Biochemist: The target is the energy transducer TonB from Sphingomonadales: MAFNLTPGLRRRPDRPAAAPYGPPAPPSSAPGDSERVGTAPNGEPLYAAQWYEEPRAEMLRSYLSTARGPGWGLIACRTAPDFRVEDCVPLDEYPQGSQINRSVLAAAWEFRVRPPRRGGESLVGAWVRIRIDYDLRRQP

The starting binder is this nanobody: EVQLVESGGGLVQPGRSLTLSCAASGFTISGNVMGWYRQAPGKQRELVAAILGDLELYADSVKGRFTISRDNAKNSIYLQMNSLRPEDTALYYCAAYDRESGKFYWGQGTQVTVSS

In silico complex, binder last:
């Protein structure tokens, strides 16, 4: 099962290694049912996210311009219709104090993720965990 | 064993203030996300405020009236609730996200009732 992938950034030949600590970034595609990775804020299962559409690097850079990178932010969000997410909360960030999660939370309205899948069924309203990497070498 | 114990709830008149406290044990709050959630009868539990380091996040309905704070030395968080309204009536829960386990932990809740 593939994991530890940085959305949209992992294919660049000159990118630095992703930060070594923390859970993996969402893949753009994955076979089968969504992996449970914890418990959501409301007590329901929390699933690993899968991008419907990977965030564009330039969009993320505009939100991350005030954060101290490199590093990552981790949030949990409730999936909504049309691949949107709502009700996002911070979970963790690395380095601590980087302010990456402030920027990730601000960008979350632009995220497009697939609802979790269980038994072949999409569960709109179920919760996903999203990691966003901040790589200074990719800033404008 | 992780325990979160809320206190400070009660019955107050509209426009008054309350301070909620949450003491954590078996779990170090420094470096982890802490928050306050509330649930009114017949409604889903909703985020009120969360804190991670210097990041503070508030529900739109409470911005400007409520303030979350953290005291790492006492392993506690607080919610200062000013200008209380009847729609703030709810059971208020302390919550913690443990980055090591990936789990949320919950307190038992403290009731806040805002009524004439």
């Amino acid at each position: 099962m593939a994991f530890n992938l940085t959305p949209g950034l992992r294919r660049r030949p000159d990118r630095p290694a992703a930060a070594p600590y923390g859970p993996p970034a969402p893949p753009s595609s994955a076979p089968g049912d969504s992996e449970r990775v914890g418990t959501a804020p409301n007590g329901e299962p929390l699933y690993a996210a899968q991008w419907y559409e990977e965030p564009r690097a330039e969009m993320l850079r505009s939100y991350l311009s005030t954060a101290r990178g490199p590093g990552w932010g981790l949030i949990a969000c409730r999936t909504a219709p049309d691949f949107r997410v709502e009700d996002c909360v911070p979970l963790d960030e690395y380095p601590q104090g980087s302010q990456i999660n402030r920027s990730v939370l601000a960008a979350a309205w632009e995220f497009r993720v697939r609802p979790p899948r269980r038994g072949g069924e999409s569960l709109v309203g179920a919760w996903v965990r999203i990691r966003i990497d901040y790589d200074l070498r990719r800033q404008p | 064993e992780v325990q979160l114990v809320e206190s400070g709830g009660g019955l107050v008149q509209p426009g008054r203030s309350l301070t909620l406290s949450c003491a954590a044990s078996g779990f170090t709050i420094s470096g982890n996300v802490m928050g306050w959630y509330r649930q009114a009868p017949g409604k889903q539990r909703e985020l009120v405020a969360a804190i991670l380091g210097d990041l503070e996040l508030y529900a739109d309905s409470v911005k400007g009236r409520f303030t979350i704070s953290r005291d790492n030395a006492k392993n506690s968080i607080y919610l200062q609730m000013n200008s209380l309204r009847p729609e703030d009536t709810a059971l208020y829960y302390c919550a913690a996200y443990d980055r090591e386990s990936g789990k949320f932990y919950w307190g038992q809740g403290t009731q806040v009732t805002v009524s004439s």

Structural biologist: Every structure and binding effect here comes from computed models of the complex, not from measurement.

Biochemist: Numbering each chain sequentially, the first step mutates the binder with Y97W and F104M. What happens?

Structural biologist: Predicted affinity is far lower than for the start, which remains our reference, the best design so far. Both original CDR3 rings rest on target L91, and F104 also covers target A40 and P41. The variant has no reliable docked position, and I cannot separate the two mutations' effects.

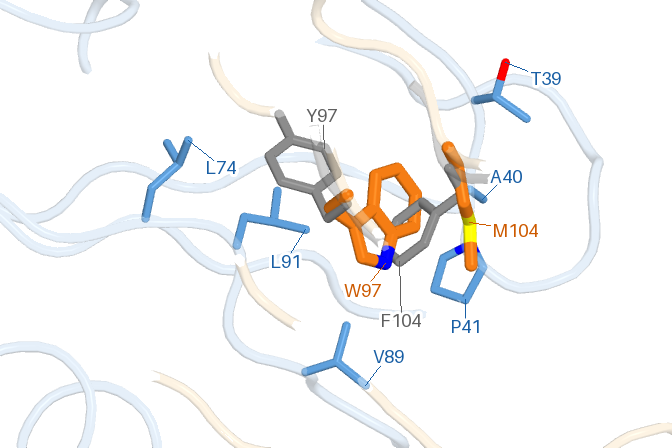
Y97W and F104M laid onto the earlier pose near target A40, P41 and L91, with old side chains gray, new ones orange and target residues blue. Each close-up shows one of several predicted models, with close polar atoms joined by dashes; only those that persist from model to model count as bonds in the text.

Biochemist: What about V33A in CDR1?

Structural biologist: It gives higher predicted affinity and becomes the reference. Valine touches target P90 and L91. Alanine keeps only L91, while binder A50 now meets P90. The smaller side chain may let the surrounding surface settle closer.

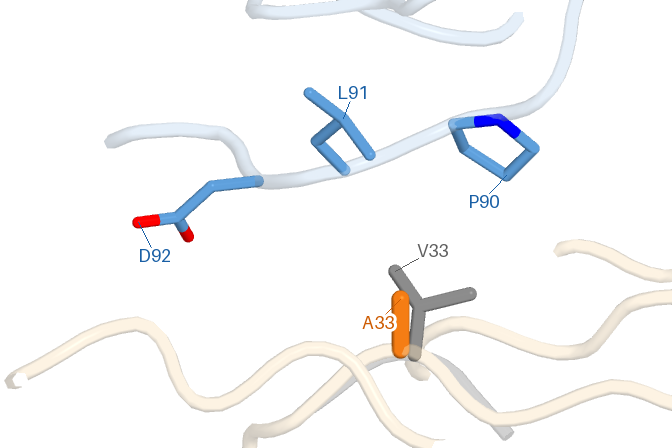
V33A beside target P90, L91 and D92.

Biochemist: And L52Q with Y97W?

Structural biologist: Predicted affinity falls steeply. In the reference, binder L52 lies against target P90 and D92, and binder Y97 against L91. A polar glutamine may suit the proline ring poorly, but the variant cannot be placed with confidence, and either mutation could be responsible.

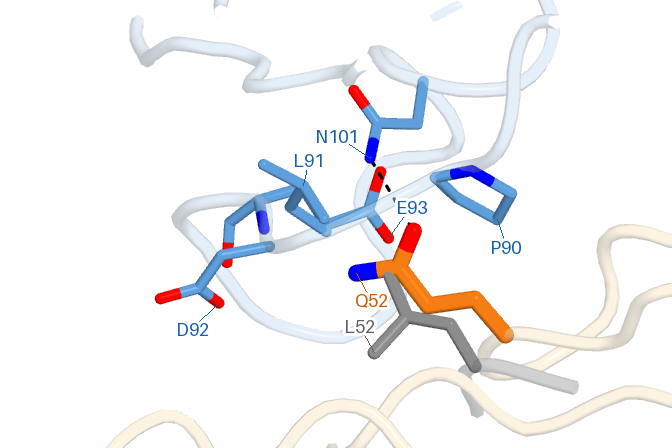
L52Q near target P90, D92, E93 and N101.

Biochemist: How do Y97L and F104T fare together?

Structural biologist: They leave predicted affinity much lower, with no dependable pose. Both aromatic rings around target L91 give way to smaller side chains, plausibly leaving too little surface to cover that leucine and nearby P41.

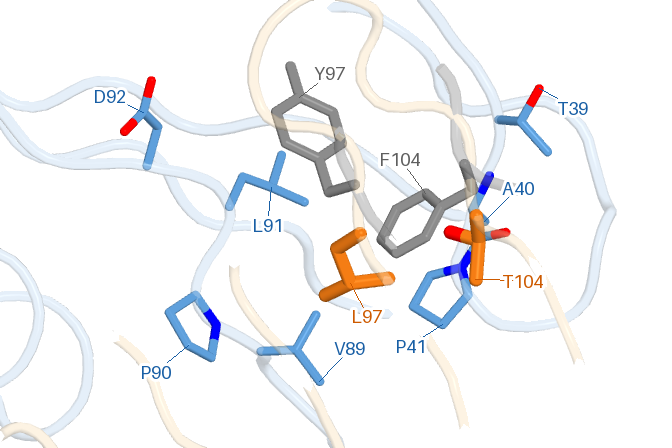
Y97L and F104T near target A40, P41 and L91.

Biochemist: What does R99Y do in CDR3?

Structural biologist: It lowers predicted affinity. Arginine forms a salt bridge with target D92. Tyrosine touches D92 and target L9, W72 and L74 in a shifted pose, where binder L52 also reaches target N101. I infer that the added packing does not repay the lost charge pair.

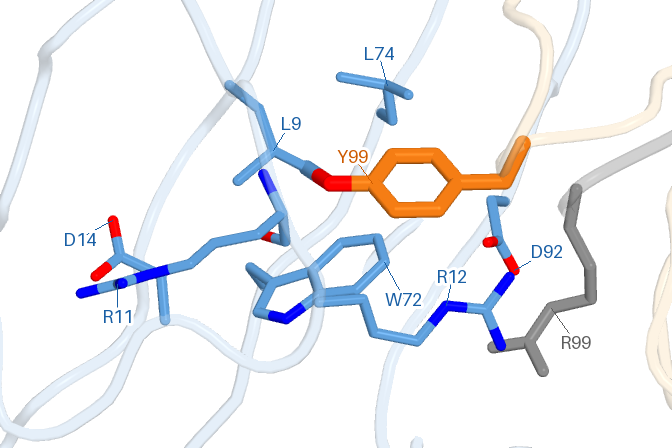
R99Y among target L9, W72, L74 and D92.

Biochemist: And S101E with Y105N, in the same loop?

Structural biologist: Predicted affinity is far higher, so both join A33 in the reference. Neither position contacts the target consistently, before or after. Elsewhere, binder L52 gains target N101 and binder L55 gains target L105. An indirect effect on loop shape is possible, but the contacts do not show why the pair helps or which mutation matters.

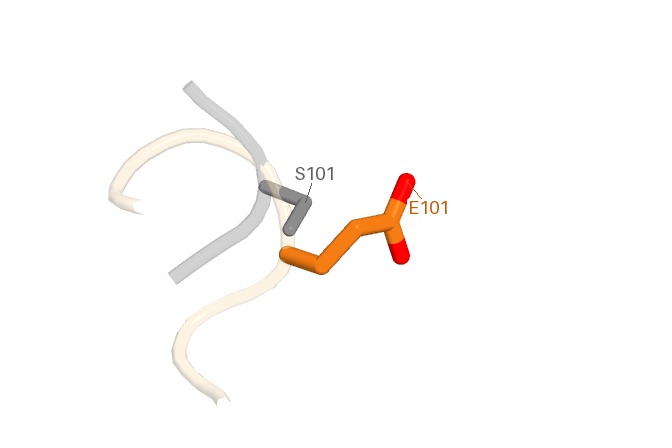
S101E, with no target residue close enough to be drawn.

Biochemist: What comes of F104Y?

Structural biologist: A large drop in predicted affinity. The ring still meets target A40, P41 and L91, but the backbone hydrogen bond between binder G102 and target T39 disappears. Accommodating the added hydroxyl may nudge the loop out of position.

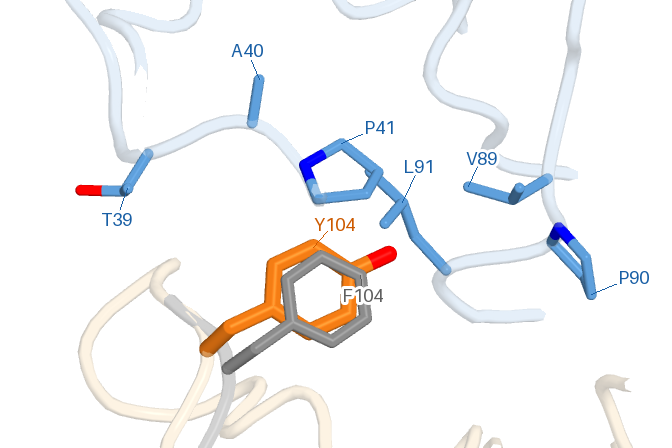
F104Y beside target T39, A40, P41 and L91.

Biochemist: Suppose the step is L55F with Y97K.

Structural biologist: Then predicted affinity is much lower, and the binding geometry is unresolved. Binder L55 normally fits against target P90, N101, R102 and L105. Phenylalanine may crowd that spot, while lysine would bring a charge toward the target's nonpolar L91. Neither explanation is tested alone.

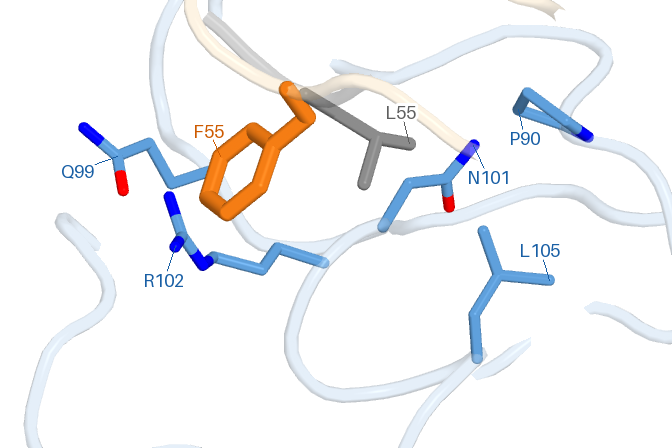
L55F laid onto the earlier pose near target P90, N101, R102 and L105.

Biochemist: And L55Y with Y97F at those positions?

Structural biologist: Predicted affinity is lower than the reference's. Binder F97 still touches target L91, whereas Y55 keeps target R102 and L105 but loses P90 and N101. That suggests a poorer fit at 55, though removing the hydroxyl at 97 could contribute.

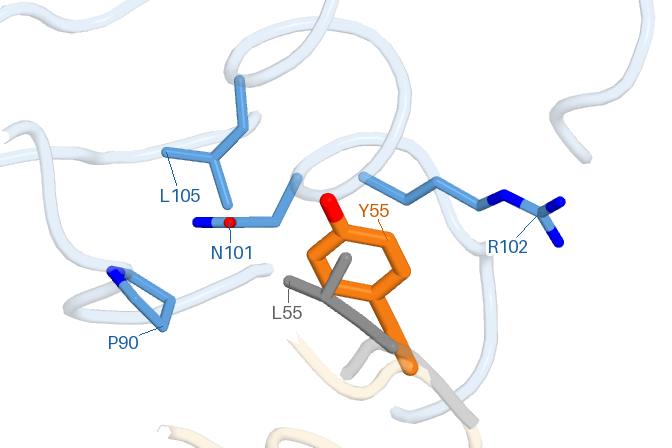
L55Y near target P90, N101, R102 and L105.

Biochemist: What happens with A33P and Y97W?

Structural biologist: The pair sharply lowers predicted affinity and yields no trustworthy pose. Both original residues touch target L91. Proline restricts the backbone and removes an amide hydrogen, which might distort CDR1, but its effect is entangled with the tryptophan's.

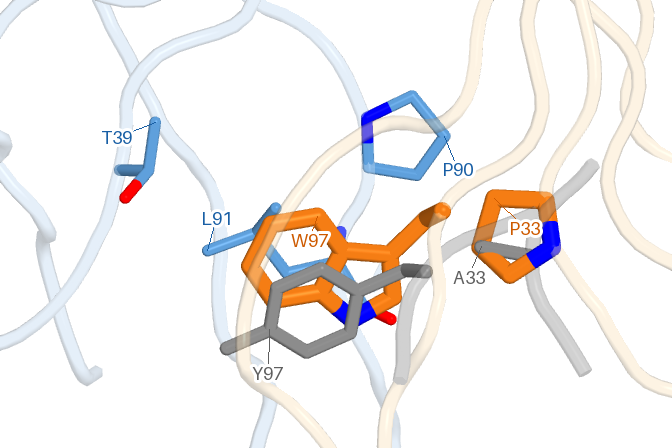
A33P and Y97W near target T39, P90 and L91.

Biochemist: How about L55V with F104W?

Structural biologist: Predicted affinity goes down. The shorter valine retains only target R102, and binder L52 loses target E93. Tryptophan keeps target P41 and L91 and makes a hydrogen bond to the T39 backbone, but gives up A40. The lost packing may outweigh that new bond.

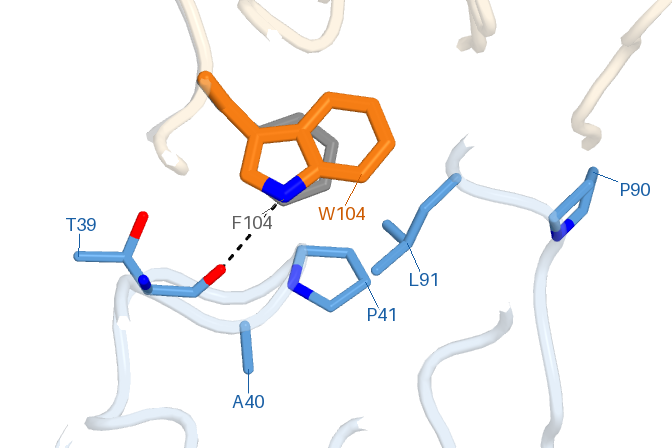
F104W near target T39, P41 and L91, with the old binder laid onto the new pose.

Biochemist: And I29F with A33V?

Structural biologist: Here predicted affinity is far lower. Binder position 29 has no persistent target contact with either side chain. Valine regains target P90, while binder L55 loses target L105. This agrees with the earlier preference for alanine at 33, although phenylalanine might also disturb CDR1 internally.

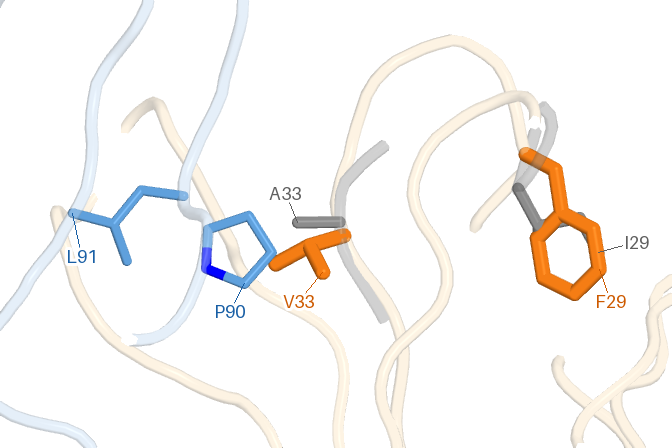
I29F and A33V with target P90 and L91.

Biochemist: What follows from L52H and R99N?

Structural biologist: Much lower predicted affinity, and a different pose. Histidine leaves the target's P90, D92, E93 and N101 patch and hydrogen-bonds to E110. Asparagine loses the salt bridge to target D92 and only grazes S62, Y63 and T66. The pair probably removes anchors that hold the binder in place.

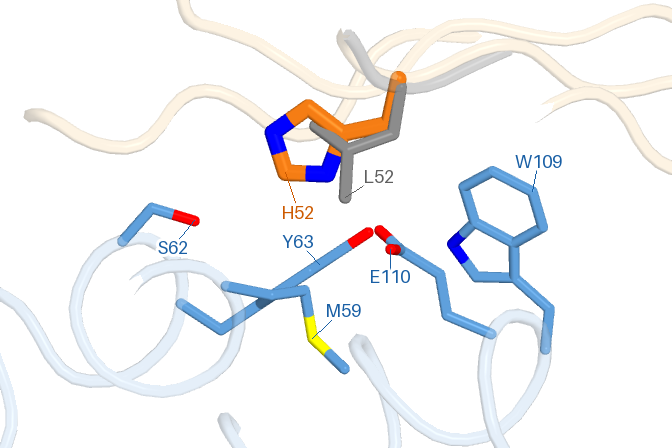
L52H near target S62, Y63, W109 and E110, with the old binder laid onto the new pose.

Biochemist: What is the effect of L57I in CDR2?

Structural biologist: Predicted affinity is lower. Leucine just brushes target C88, V89, P90 and L105, while isoleucine sits more firmly against V89 and P90, so the contacts do not explain the loss.

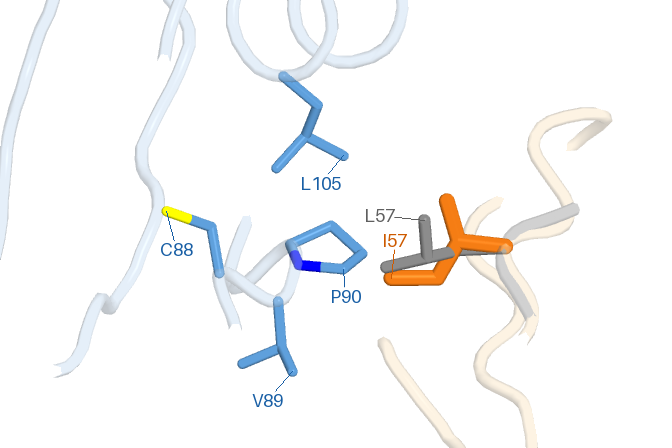
L57I beside target C88, V89, P90 and L105.

Biochemist: And G102L in CDR3?

Structural biologist: Predicted affinity is essentially unchanged, and the reference keeps glycine. Its backbone hydrogen bond to target T39 gives way to glancing contacts with V37, G38, T39 and R129. That bond thus seems dispensable here, so its loss may not fully explain F104Y.

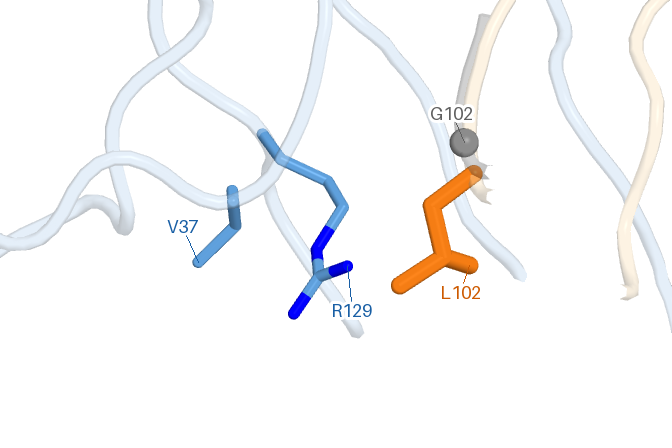
G102L near target V37 and R129.

Biochemist: What about N32R with Y97W?

Structural biologist: Predicted affinity rises, and both enter the reference. Binder position 32 has no stable target contact either way. The larger ring at 97 keeps target L91 and reaches L46, although binder F104 loses target A40 and binder R99 loses its packing against target D92, keeping the salt bridge. Broader nonpolar coverage could help, but neither mutation is isolated. Earlier Y97W variants have different partner mutations, so context appears to matter.

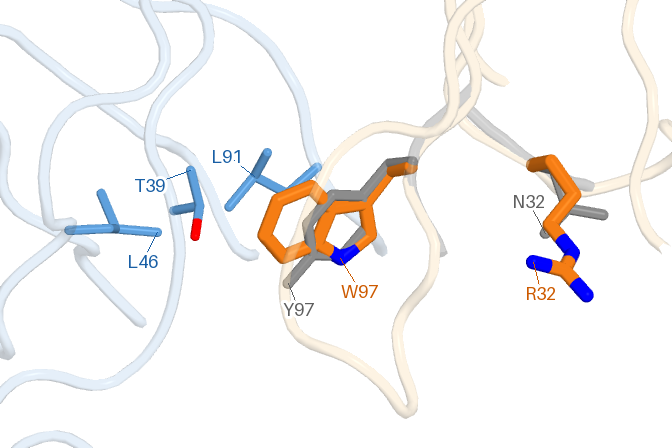
N32R and Y97W with target T39, L46 and L91.

Biochemist: And L52G?

Structural biologist: It makes predicted affinity far lower, with no convincing docked arrangement. Glycine removes the side chain that spans target P90, D92, E93 and N101, and may also loosen CDR2. As a lone mutation, it argues that this leucine is an anchor.

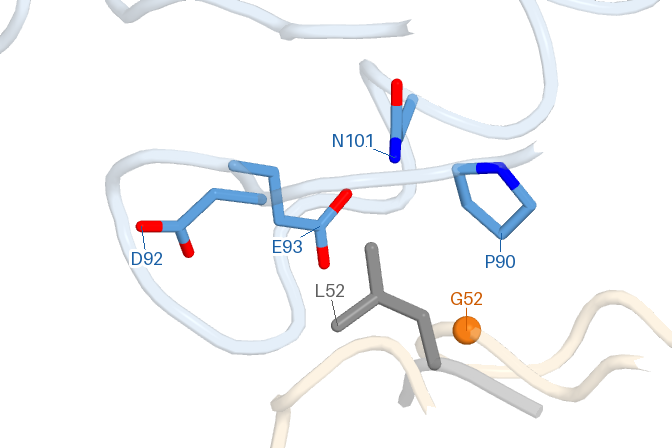
L52G near target P90, D92, E93 and N101.

Biochemist: Which design ranks highest overall?

Structural biologist: The one carrying N32R, V33A, Y97W, S101E and Y105N. Its predicted affinity is far higher than the start's, and its interface is modelled with confidence.

Its sequence is: EVQLVESGGGLVQPGRSLTLSCAASGFTISGRAMGWYRQAPGKQRELVAAILGDLELYADSVKGRFTISRDNAKNSIYLQMNSLRPEDTALYYCAAWDREEGKFNWGQGTQVTVSS

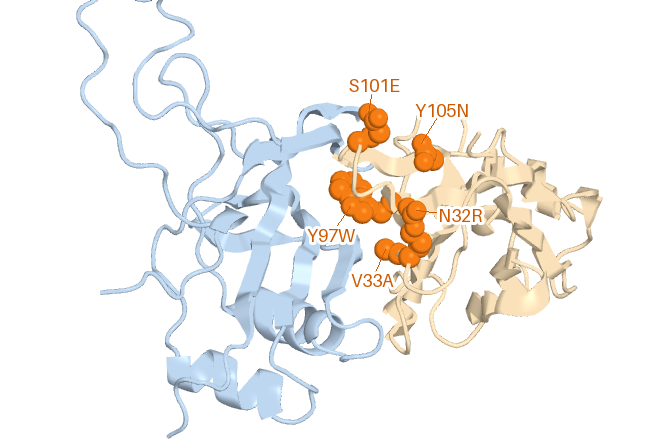
The whole final complex, with the target pale blue, the binder pale orange and side chains that differ from the start as orange spheres.

Biochemist: So what does this target want from a binder?

Structural biologist: The predictions favor close nonpolar coverage of target P90, L91 and P41. Small binder residues A33 and A50 meet L91 and P90, respectively. Binder leucines 52 and 55 link P90 to the target helix bearing N101, R102 and L105. Aromatic rings cover the rest: binder W97 lies on target L46 and L91, binder F104 on P41 and L91, and framework Y37 and W106 on P41.

Polar contacts complete the site. Binder R99 pairs its positive charge with target D92, binder D54 hydrogen-bonds to target Q99, and binder G102, which tolerates leucine, bonds to the target's T39 backbone. The predictions also favor binder E101 with N105, and R32 with W97, though only as pairs can they be credited.

On the binder, they disfavor removing the side chain at 52, valine at 33, isoleucine at 57, and tyrosine at 99 or 104. Variants that resize L55 or put a nonaromatic residue at 97 also have lower predicted affinity, but each carries a second mutation, so that advice is less certain.